Designing a nanobody against an Enterobacteriaceae prophage protein

The target is a prophage protein from Enterobacteriaceae: MCNKTTPDAAEEAMQILIRALVDVTHMVEIMERKSQSEHEKRKLKTIKIIAKNSLIKVTDILNEDIKRIREKICDA

The starting nanobody, numbered sequentially along its chain, is: QVKLQESGGGLVQPGGSLRLSCASSVPISKIFRIGWYRQAPGKQRELVAGILYLGFENYADSVKGRFTISRDDAKNTVFLQMNSLTTEDTAVYYCNANLFINRRLYAYWGQGTQVTVSS

Predicted complex (target, then binder):
């Protein structure tokens, strides 16, 4: 039985991951601002880029692919 | 309810330029991610460019160097400057925004604006 009107587990997992990645990004930004080491700052910037790129990918999936996948499965 | 209104689409010759606008009913500073998708006939909708909160920009590989996304927070508007257009850029362009409401991320879409690149 396909239920198009209730959140599914995949969407809920993605919402949890999005919130975690936002939290990680904020913590890294605070650490970067407070750091006295240029070496440490460069590493923190790299972590921030990885987290932001991951946020873009997960958000894109949320906007497009899960909705289409659910619709295809439910229509079959 | 978040409303997004696109404008600036039209017909342009190859090599030409267009500037798309997306007016938001809420301040851009409250939006987690805002940007542009496009859909050509017979193809799936694809991400073109976006601005993540704190100003991180991203672009699809096919438009890097030709398209520029920007924002004007005072006008609650996001722009897509499209240069060096080719027929492959012909599509309906959609504004899209993601906004947190009660710690959950929601998606909102505009109606789309047609961009046609043709001799």
């Amino acid at each position: 039985m396909c239920n198009k009107t209730t959140p599914d587990a995949a969407e809920e997992a993605m919402q949890i991951l999005i919130r975690a990645l936002v939290d990680v990004t904020h913590m890294v930004e605070i650490m970067e601002r407070k750091s006295q080491s240029e070496h440490e700052k460069r590493k923190l910037k790299t972590i921030k880029i990885i987290a932001k790129n991951s946020l873009i990918k997960v958000t894109d999936i949320l906007n497009e692919d899960i909705k289409r996948i659910r619709e295809k499965i439910c229509d079959a | 309810q978040v409303k997004l209104q696109e404008s600036g689409g039209g017909l342009v010759q190859p090599g030409g330029s267009l500037r798309l606008s997306c007016a938001s009913s809420v301040p851009i500073s409250k939006i987690f991610r805002i940007g542009w998708y496009r859909q050509a006939p017979g193809k799936q909708r694809e991400l073109v460019a976006g601005i993540l909160y704190l100003g991180f920009e991203n672009y699809a590989d096919s438009v890097k160097g030709r398209f520029t996304i920007s924002r004007d927070d005072a006008k609650n508007t996001v722009f897509l400057q499209m240069n060096s257009l080719t027929t492959e850029d012909t599509a309906v362009y959609y504004c899209n925004a993601n906004l947190f409401i009660n710690r959950r991320l929601y998606a909102y879409w505009g109606q789309g604006t047609q961009v046609t690149v043709s001799s």

All structures and binding changes here come from computed predictions, not from measurements.

Can the first trial's replacement, F32H in the binder's CDR1, be ordered without worrying about losing binding?

Result: No, predicted binding drops sharply. In the parent, the best design so far, F32 rests against target V22 and L55. Histidine is smaller and more polar, so it probably suits this hydrophobic patch poorly. The variant cannot be placed reliably on the target, and the starting design remains the parent.

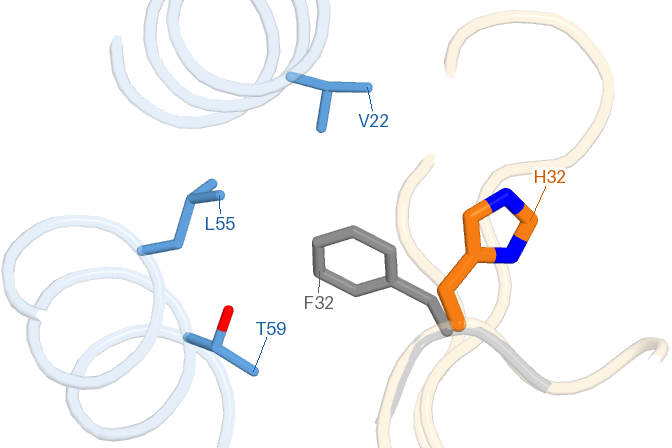
F32H laid onto the parent's pose near target V22, L55 and T59, with the old side chain gray, the new one orange and target residues blue. Here and below, any dashes link polar atoms that lie close in one sampled model; the text counts only contacts that most of the models share.

Is L52W, in the binder's CDR2, a gain, a loss or neutral for binding?

Result: A predicted gain. The leucine lies against target K52 and L55, whereas tryptophan spans L55, I56 and T59. Its broad ring plausibly covers this helical surface better, even though binder R33 and N98 stop packing against T59. L52W is carried forward in the new parent.

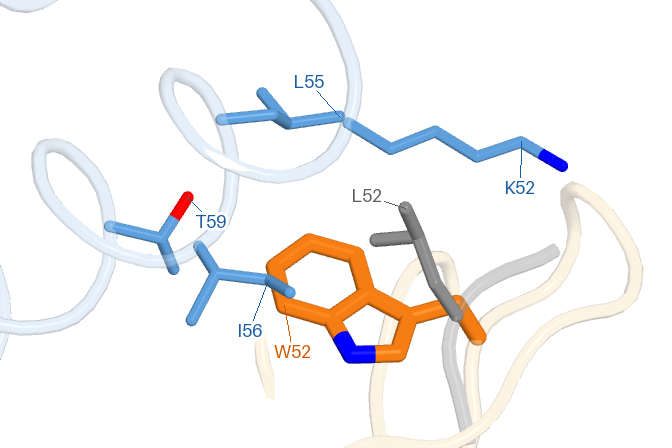
L52W with target K52, L55, I56 and T59.

Does R33V in CDR1, together with A107L in CDR3, raise, lower or preserve binding?

Result: It greatly lowers predicted binding. In the parent, binder R33 only grazes target T59 and N63, and binder A107 grazes N63. Such light contacts do not explain the loss, and the variant has no dependable pose to inspect. Neither replacement is kept.

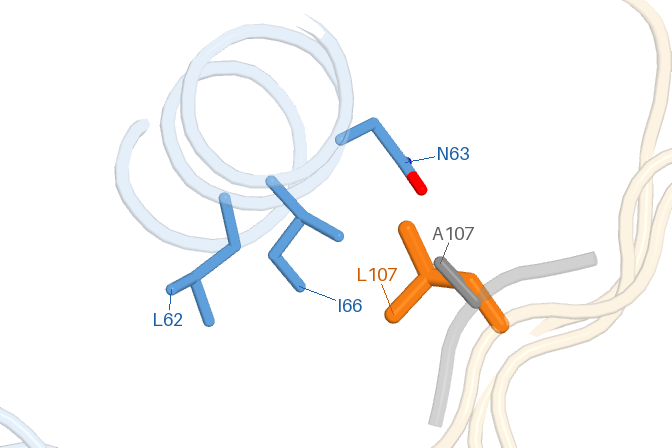
A107L with target L62, N63 and I66.

Is F56T in CDR2, combined with R104H in CDR3, predicted to strengthen or weaken binding?

Result: Predicted to weaken it greatly. Binder F56 covers target K52 and I56, while threonine hardly reaches K52. Binder R104 forms salt bridges with target E11 and E12 and lies against P7 and Q15. The shorter, mostly neutral histidine holds only Q15, adding a hydrogen bond there. Lost packing and lost charge pairing could both contribute, and the parent stays.

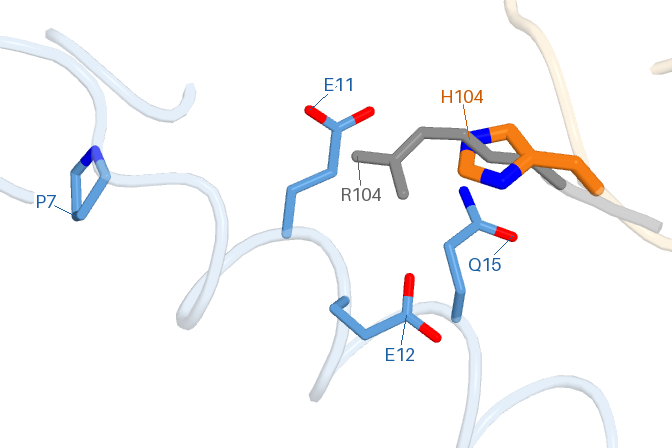
R104H with target P7, E11, E12 and Q15.

Could you order L54I in CDR2 with R104F in CDR3 and expect to keep binding?

Result: No, a large drop is predicted. Isoleucine settles against target T25, where leucine has only glancing contacts. Phenylalanine keeps target Q15 but loses P7 and cannot form salt bridges with E11 and E12. Binder R103 also loses its backbone hydrogen bond to target R19. New packing from binder R33 and F100 evidently does not compensate, so the pair is dropped.

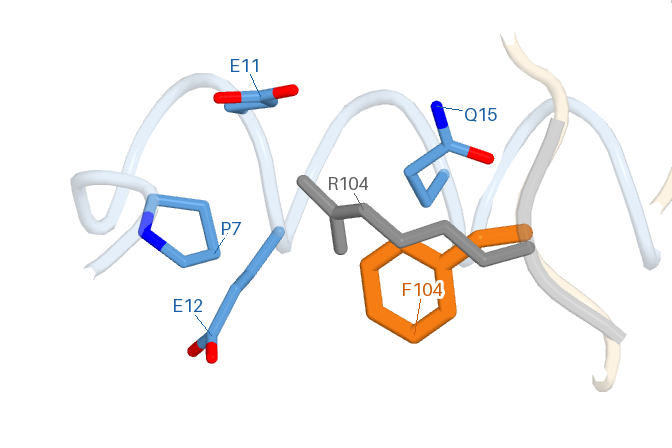
R104F with target P7, E11, E12 and Q15.

Would you label Y53S in CDR2 plus L105V in CDR3 a gain, a loss or neutral?

Result: A predicted gain. Neither tyrosine nor serine at binder position 53 touches the target steadily in this comparison. Valine preserves the leucine's backbone hydrogen bond to target Q15 and its packing against I18 and L62, and binder F32 now reaches I18 too. The smaller side chains may let the loops sit closer, but the credit cannot be divided. Both replacements join L52W in the new parent.

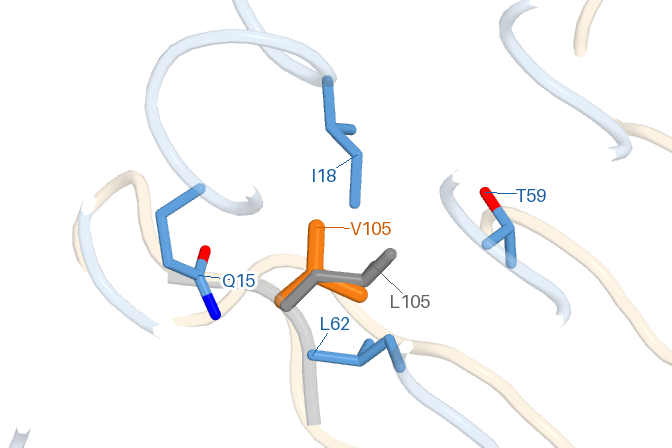
L105V with target Q15, I18, T59 and L62.

Do F32Y in CDR1 and N58K in CDR2 raise, lower or preserve binding?

Result: They lower predicted binding by a wide margin. Tyrosine keeps target I18 and V22 and hydrogen-bonds to T59, but gives up L55. Lysine touches target I56, as asparagine does. Elsewhere, binder W52 loses target L55 and T59, and binder L47 loses target D60. The new hydrogen bond seems a poor exchange for this packing, though either replacement could be responsible. The parent is unchanged.

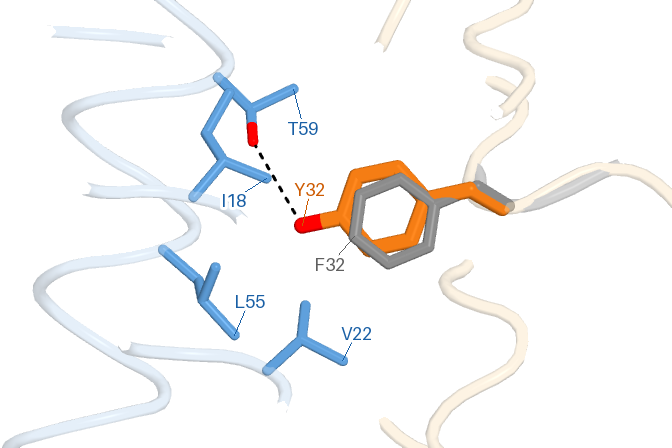
F32Y with target I18, V22, L55 and T59.

Should N98G, in CDR3, strengthen or weaken binding?

Result: It is predicted to weaken it greatly. Binder N98 hydrogen-bonds to target N63, while glycine has no side chain and makes no lasting contact. Binder V105 also loses target I18, although binder R33 gains T59. The missing hydrogen bond is a likely cause, and glycine may loosen the loop as well. N98 stays.

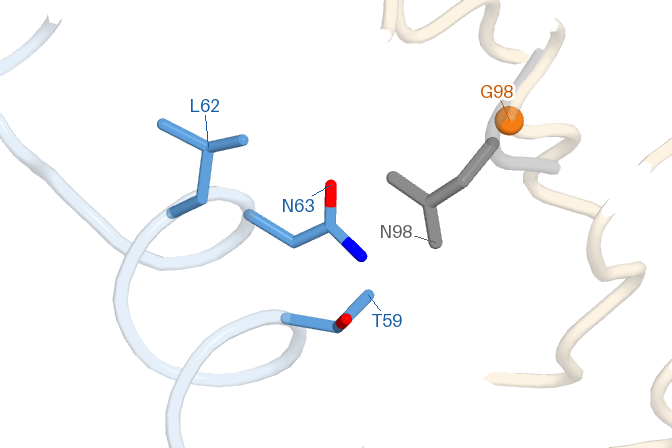
N98G with target T59, L62 and N63.

Is it safe for binding to order N58T in CDR2 with V105D in CDR3?

Result: No, predicted binding falls steeply, and no reliable pose emerges. In the parent, binder N58 touches target I56, and binder V105 nestles against target I18 and L62. Burying a charged aspartate beside those hydrophobic residues would be costly, which makes V105D a reasonable suspect, but N58T may contribute. Neither is retained.

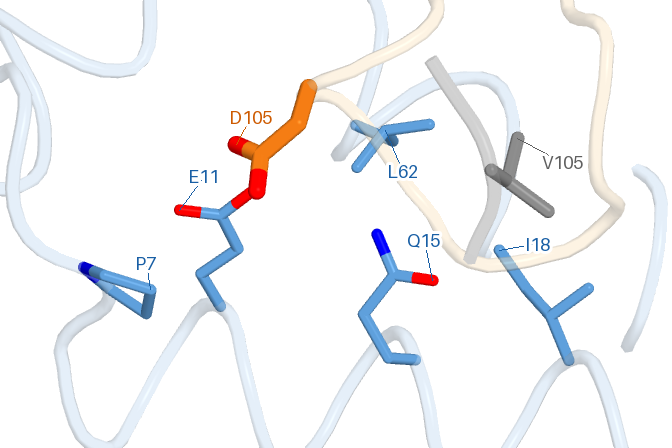
V105D laid onto the parent's pose near target P7, E11, Q15, I18 and L62.

Does F100Y with V105I, both in CDR3, count as a gain, a loss or neutral?

Result: Neutral in the prediction. Isoleucine reproduces the valine's contacts with target Q15, I18 and L62. Tyrosine keeps target V22 but trades I18 for R19. Binder F32 also loses I18, and binder Y37 loses its hydrogen bond to target N63. These conservative replacements appear tolerated together, but with no advantage the parent stays.

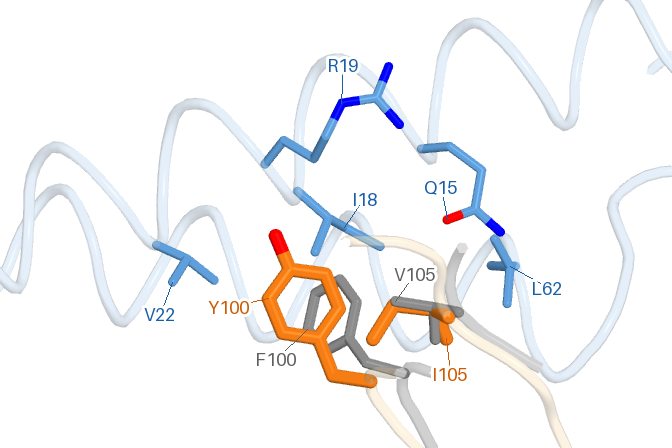
V105I and F100Y with target Q15, I18, R19, V22 and L62.

Will L54F, in CDR2, raise, lower or preserve binding?

Result: It lowers predicted binding markedly. In the current parent, binder L54 fits against target V22 and H26. Phenylalanine keeps V22 and picks up T25 and L55, but leaves H26, and binder R103 loses its backbone hydrogen bond to target R19. The rigid ring may shift how the binder sits, so shape seems to matter more here than added hydrophobic surface. L54 stays.

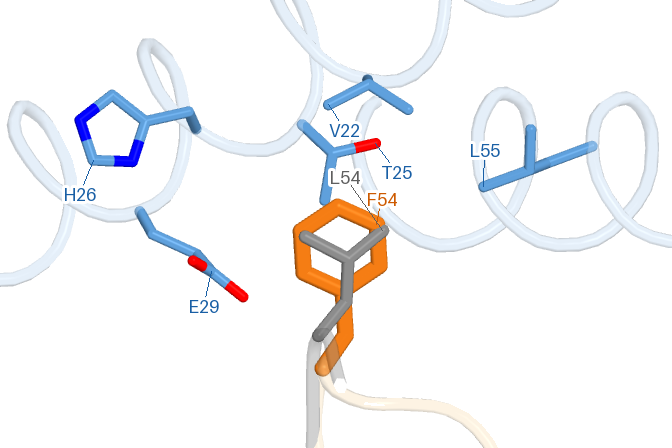
L54F with target V22, T25, H26, E29 and L55.

Is F56Q in CDR2, paired with A107Y in CDR3, expected to strengthen or weaken binding?

Result: Expected to weaken it greatly, leaving the binder's placement uncertain. Glutamine removes the ring that lies across target K52 and I56. Tyrosine adds considerable bulk where alanine just brushes target N63. Poorer coverage at one position or crowding at the other could explain the outcome, and neither replacement is carried forward.

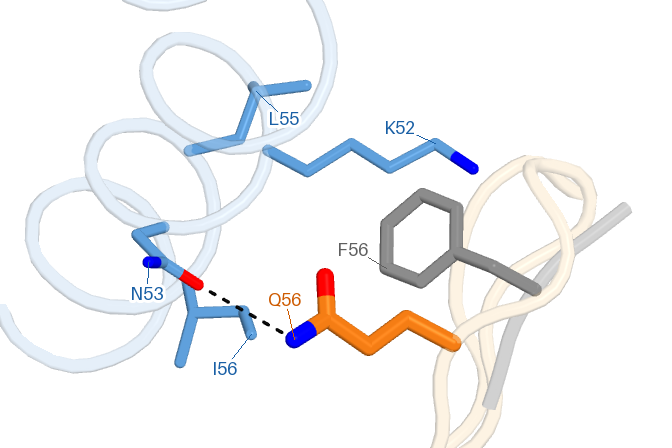
F56Q with target K52, N53, L55 and I56.

Can F32Y and L54I be ordered together without putting binding at risk?

Result: No, a large loss is predicted. Binder F32 reaches target I18, V22 and L55, but tyrosine here keeps only V22. Isoleucine, which branches nearer the backbone than leucine, exchanges packing against target V22 and H26 for fleeting contacts with T25, H26, E29 and L55. Both changes appear to loosen the fit around V22, and the parent stands.

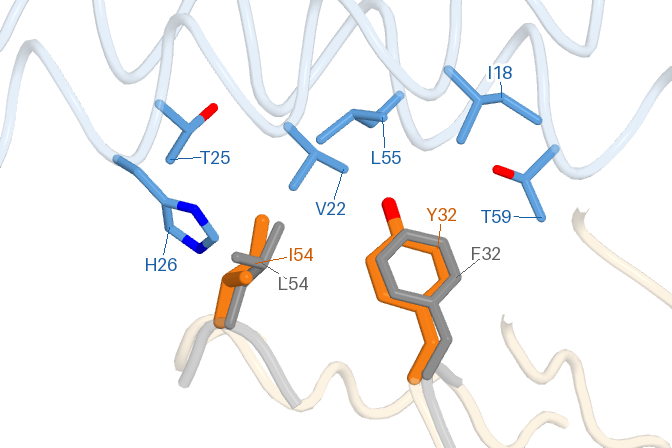
F32Y and L54I with target I18, V22, T25, H26, L55 and T59.

Is F32A combined with R104H a gain, a loss or neutral?

Result: A large predicted loss. Alanine is too short to keep the phenylalanine's contacts with target I18, V22 and L55. Histidine again hydrogen-bonds to target Q15 but forfeits the salt bridges to E11 and E12. Binder Y37 also stops packing against target N63. With both a hydrophobic and a charged anchor gone, neither can be singled out. The pair is discarded.

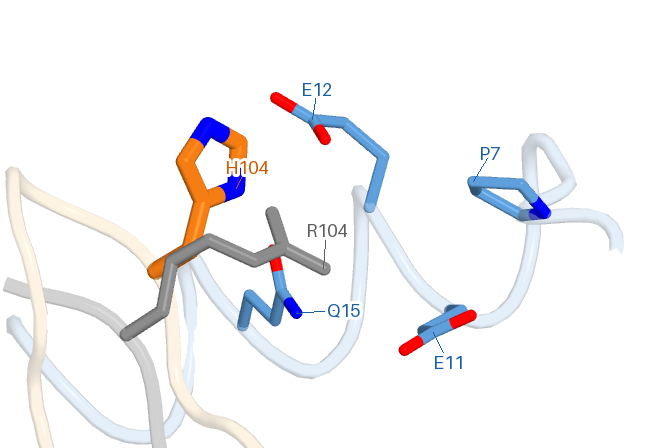
R104H with target P7, E11, E12 and Q15.

Does A107T, in CDR3, raise, lower or preserve binding?

Result: It preserves predicted binding. Alanine scarcely meets target N63, while threonine rests against it and forms a hydrogen bond. That bond may only repay the cost of stripping water from the polar groups. A small polar side chain is evidently tolerated, but the parent keeps A107.

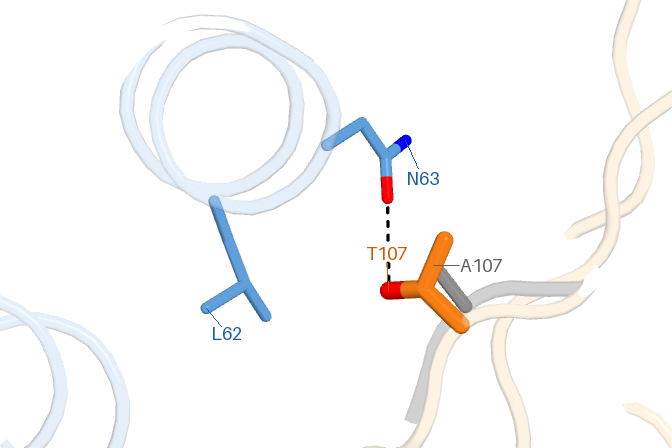
A107T with target L62 and N63.

Are R33S in CDR1 and W52F in CDR2 predicted to strengthen or weaken binding?

Result: Predicted to weaken it greatly, with no trustworthy pose. Phenylalanine offers less surface than the tryptophan spanning target L55, I56 and T59. Yet even leucine at binder position 52 supports a pose in the starting design, so suspicion also falls on R33S, despite the arginine's faint contacts with target T59 and N63. The parent is retained.

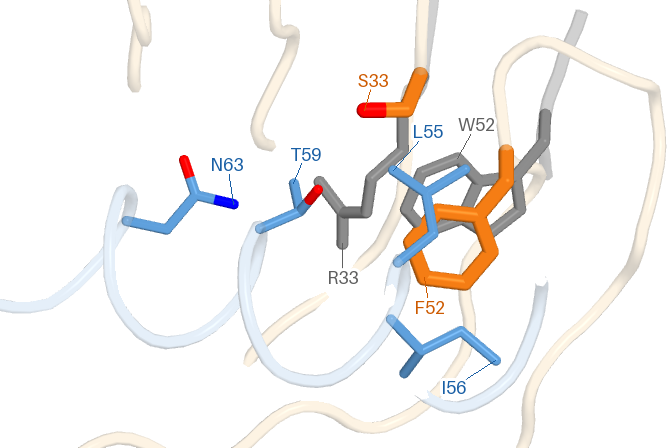
W52F and R33S laid onto the parent's pose near target L55, I56, T59 and N63.

Could you order F32E in CDR1 with R103W in CDR3 without expecting to lose binding?

Result: No, predicted binding drops heavily. Glutamate brings a charge to the hydrophobic patch, keeping target V22 but losing I18 and L55. Tryptophan still lies against target R19 and removes the arginine's like-charge pairing with it, but the backbone hydrogen bond disappears. Binder L54 gains target T25 and binder F100 gains R19. Any benefit from relieving repulsion is hidden in the combined result, and neither replacement is kept.

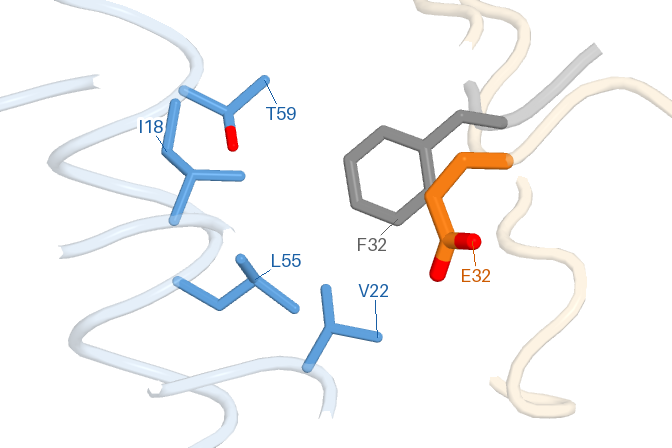
F32E with target I18, V22, L55 and T59.

How would you label R33S with V105R: gain, loss or neutral?

Result: A large predicted loss, without a convincing placement on the target. Arginine puts a long, charged side chain where valine meets target I18 and L62, a probable mismatch. Serine removes the binder R33 side chain that skims target T59 and N63, and may also be responsible. The parent stays.

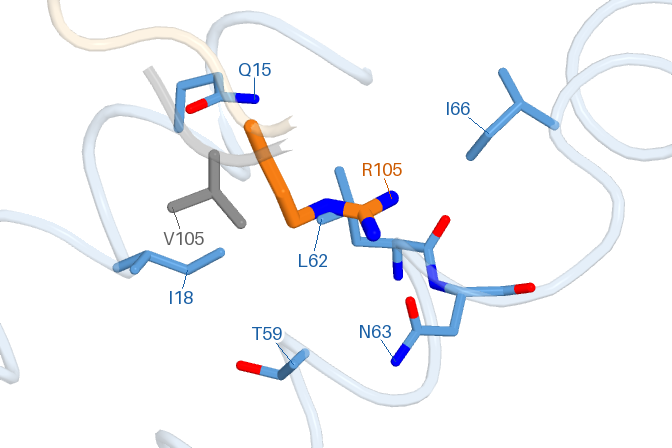
V105R laid onto the parent's pose near target Q15, I18, T59, L62, N63 and I66.

The best design overall carries L52W, Y53S and L105V. Its predicted binding is far better than that of the start, although the modelled interface is only moderately confident.

Its sequence is: QVKLQESGGGLVQPGGSLRLSCASSVPISKIFRIGWYRQAPGKQRELVAGIWSLGFENYADSVKGRFTISRDDAKNTVFLQMNSLTTEDTAVYYCNANLFINRRVYAYWGQGTQVTVSS

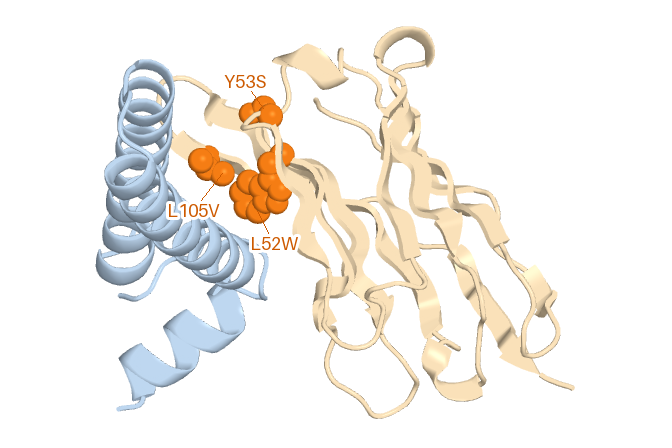
The final complex, with the target pale blue, the binder pale orange and the side chains that differ from the start as orange spheres.

What does this target want from a binder? The predictions favor well-fitted hydrophobic side chains along its helices. Binder F32 covers target I18, V22 and L55, and every variant that changes it fares much worse. Binder W52 spans target L55, I56 and T59, with F56 alongside on K52 and I56. Leucine suits binder position 54, beside target V22 and H26. Binder position 100 favors an aromatic ring near target V22, and position 105 an aliphatic side chain against target I18 and L62.

Around this core, the predictions favor keeping the polar partners. Binder R104 pairs with target E11 and E12, and the backbones of binder R103 and V105 bond to target R19 and Q15. Binder N96, N98 and framework Y37 hydrogen-bond to target N63, with Y37 also bonding to D60. Framework L47 and W109 add packing against target D60 and N63, respectively.

The predictions discourage polar or charged side chains at binder position 32, a phenylalanine at 54 and glycine at 98. With less certainty, because these changes come only in pairs, they also discourage charge at 105, bulk at 107, and replacing F56, R104 or even the lightly contacting R33.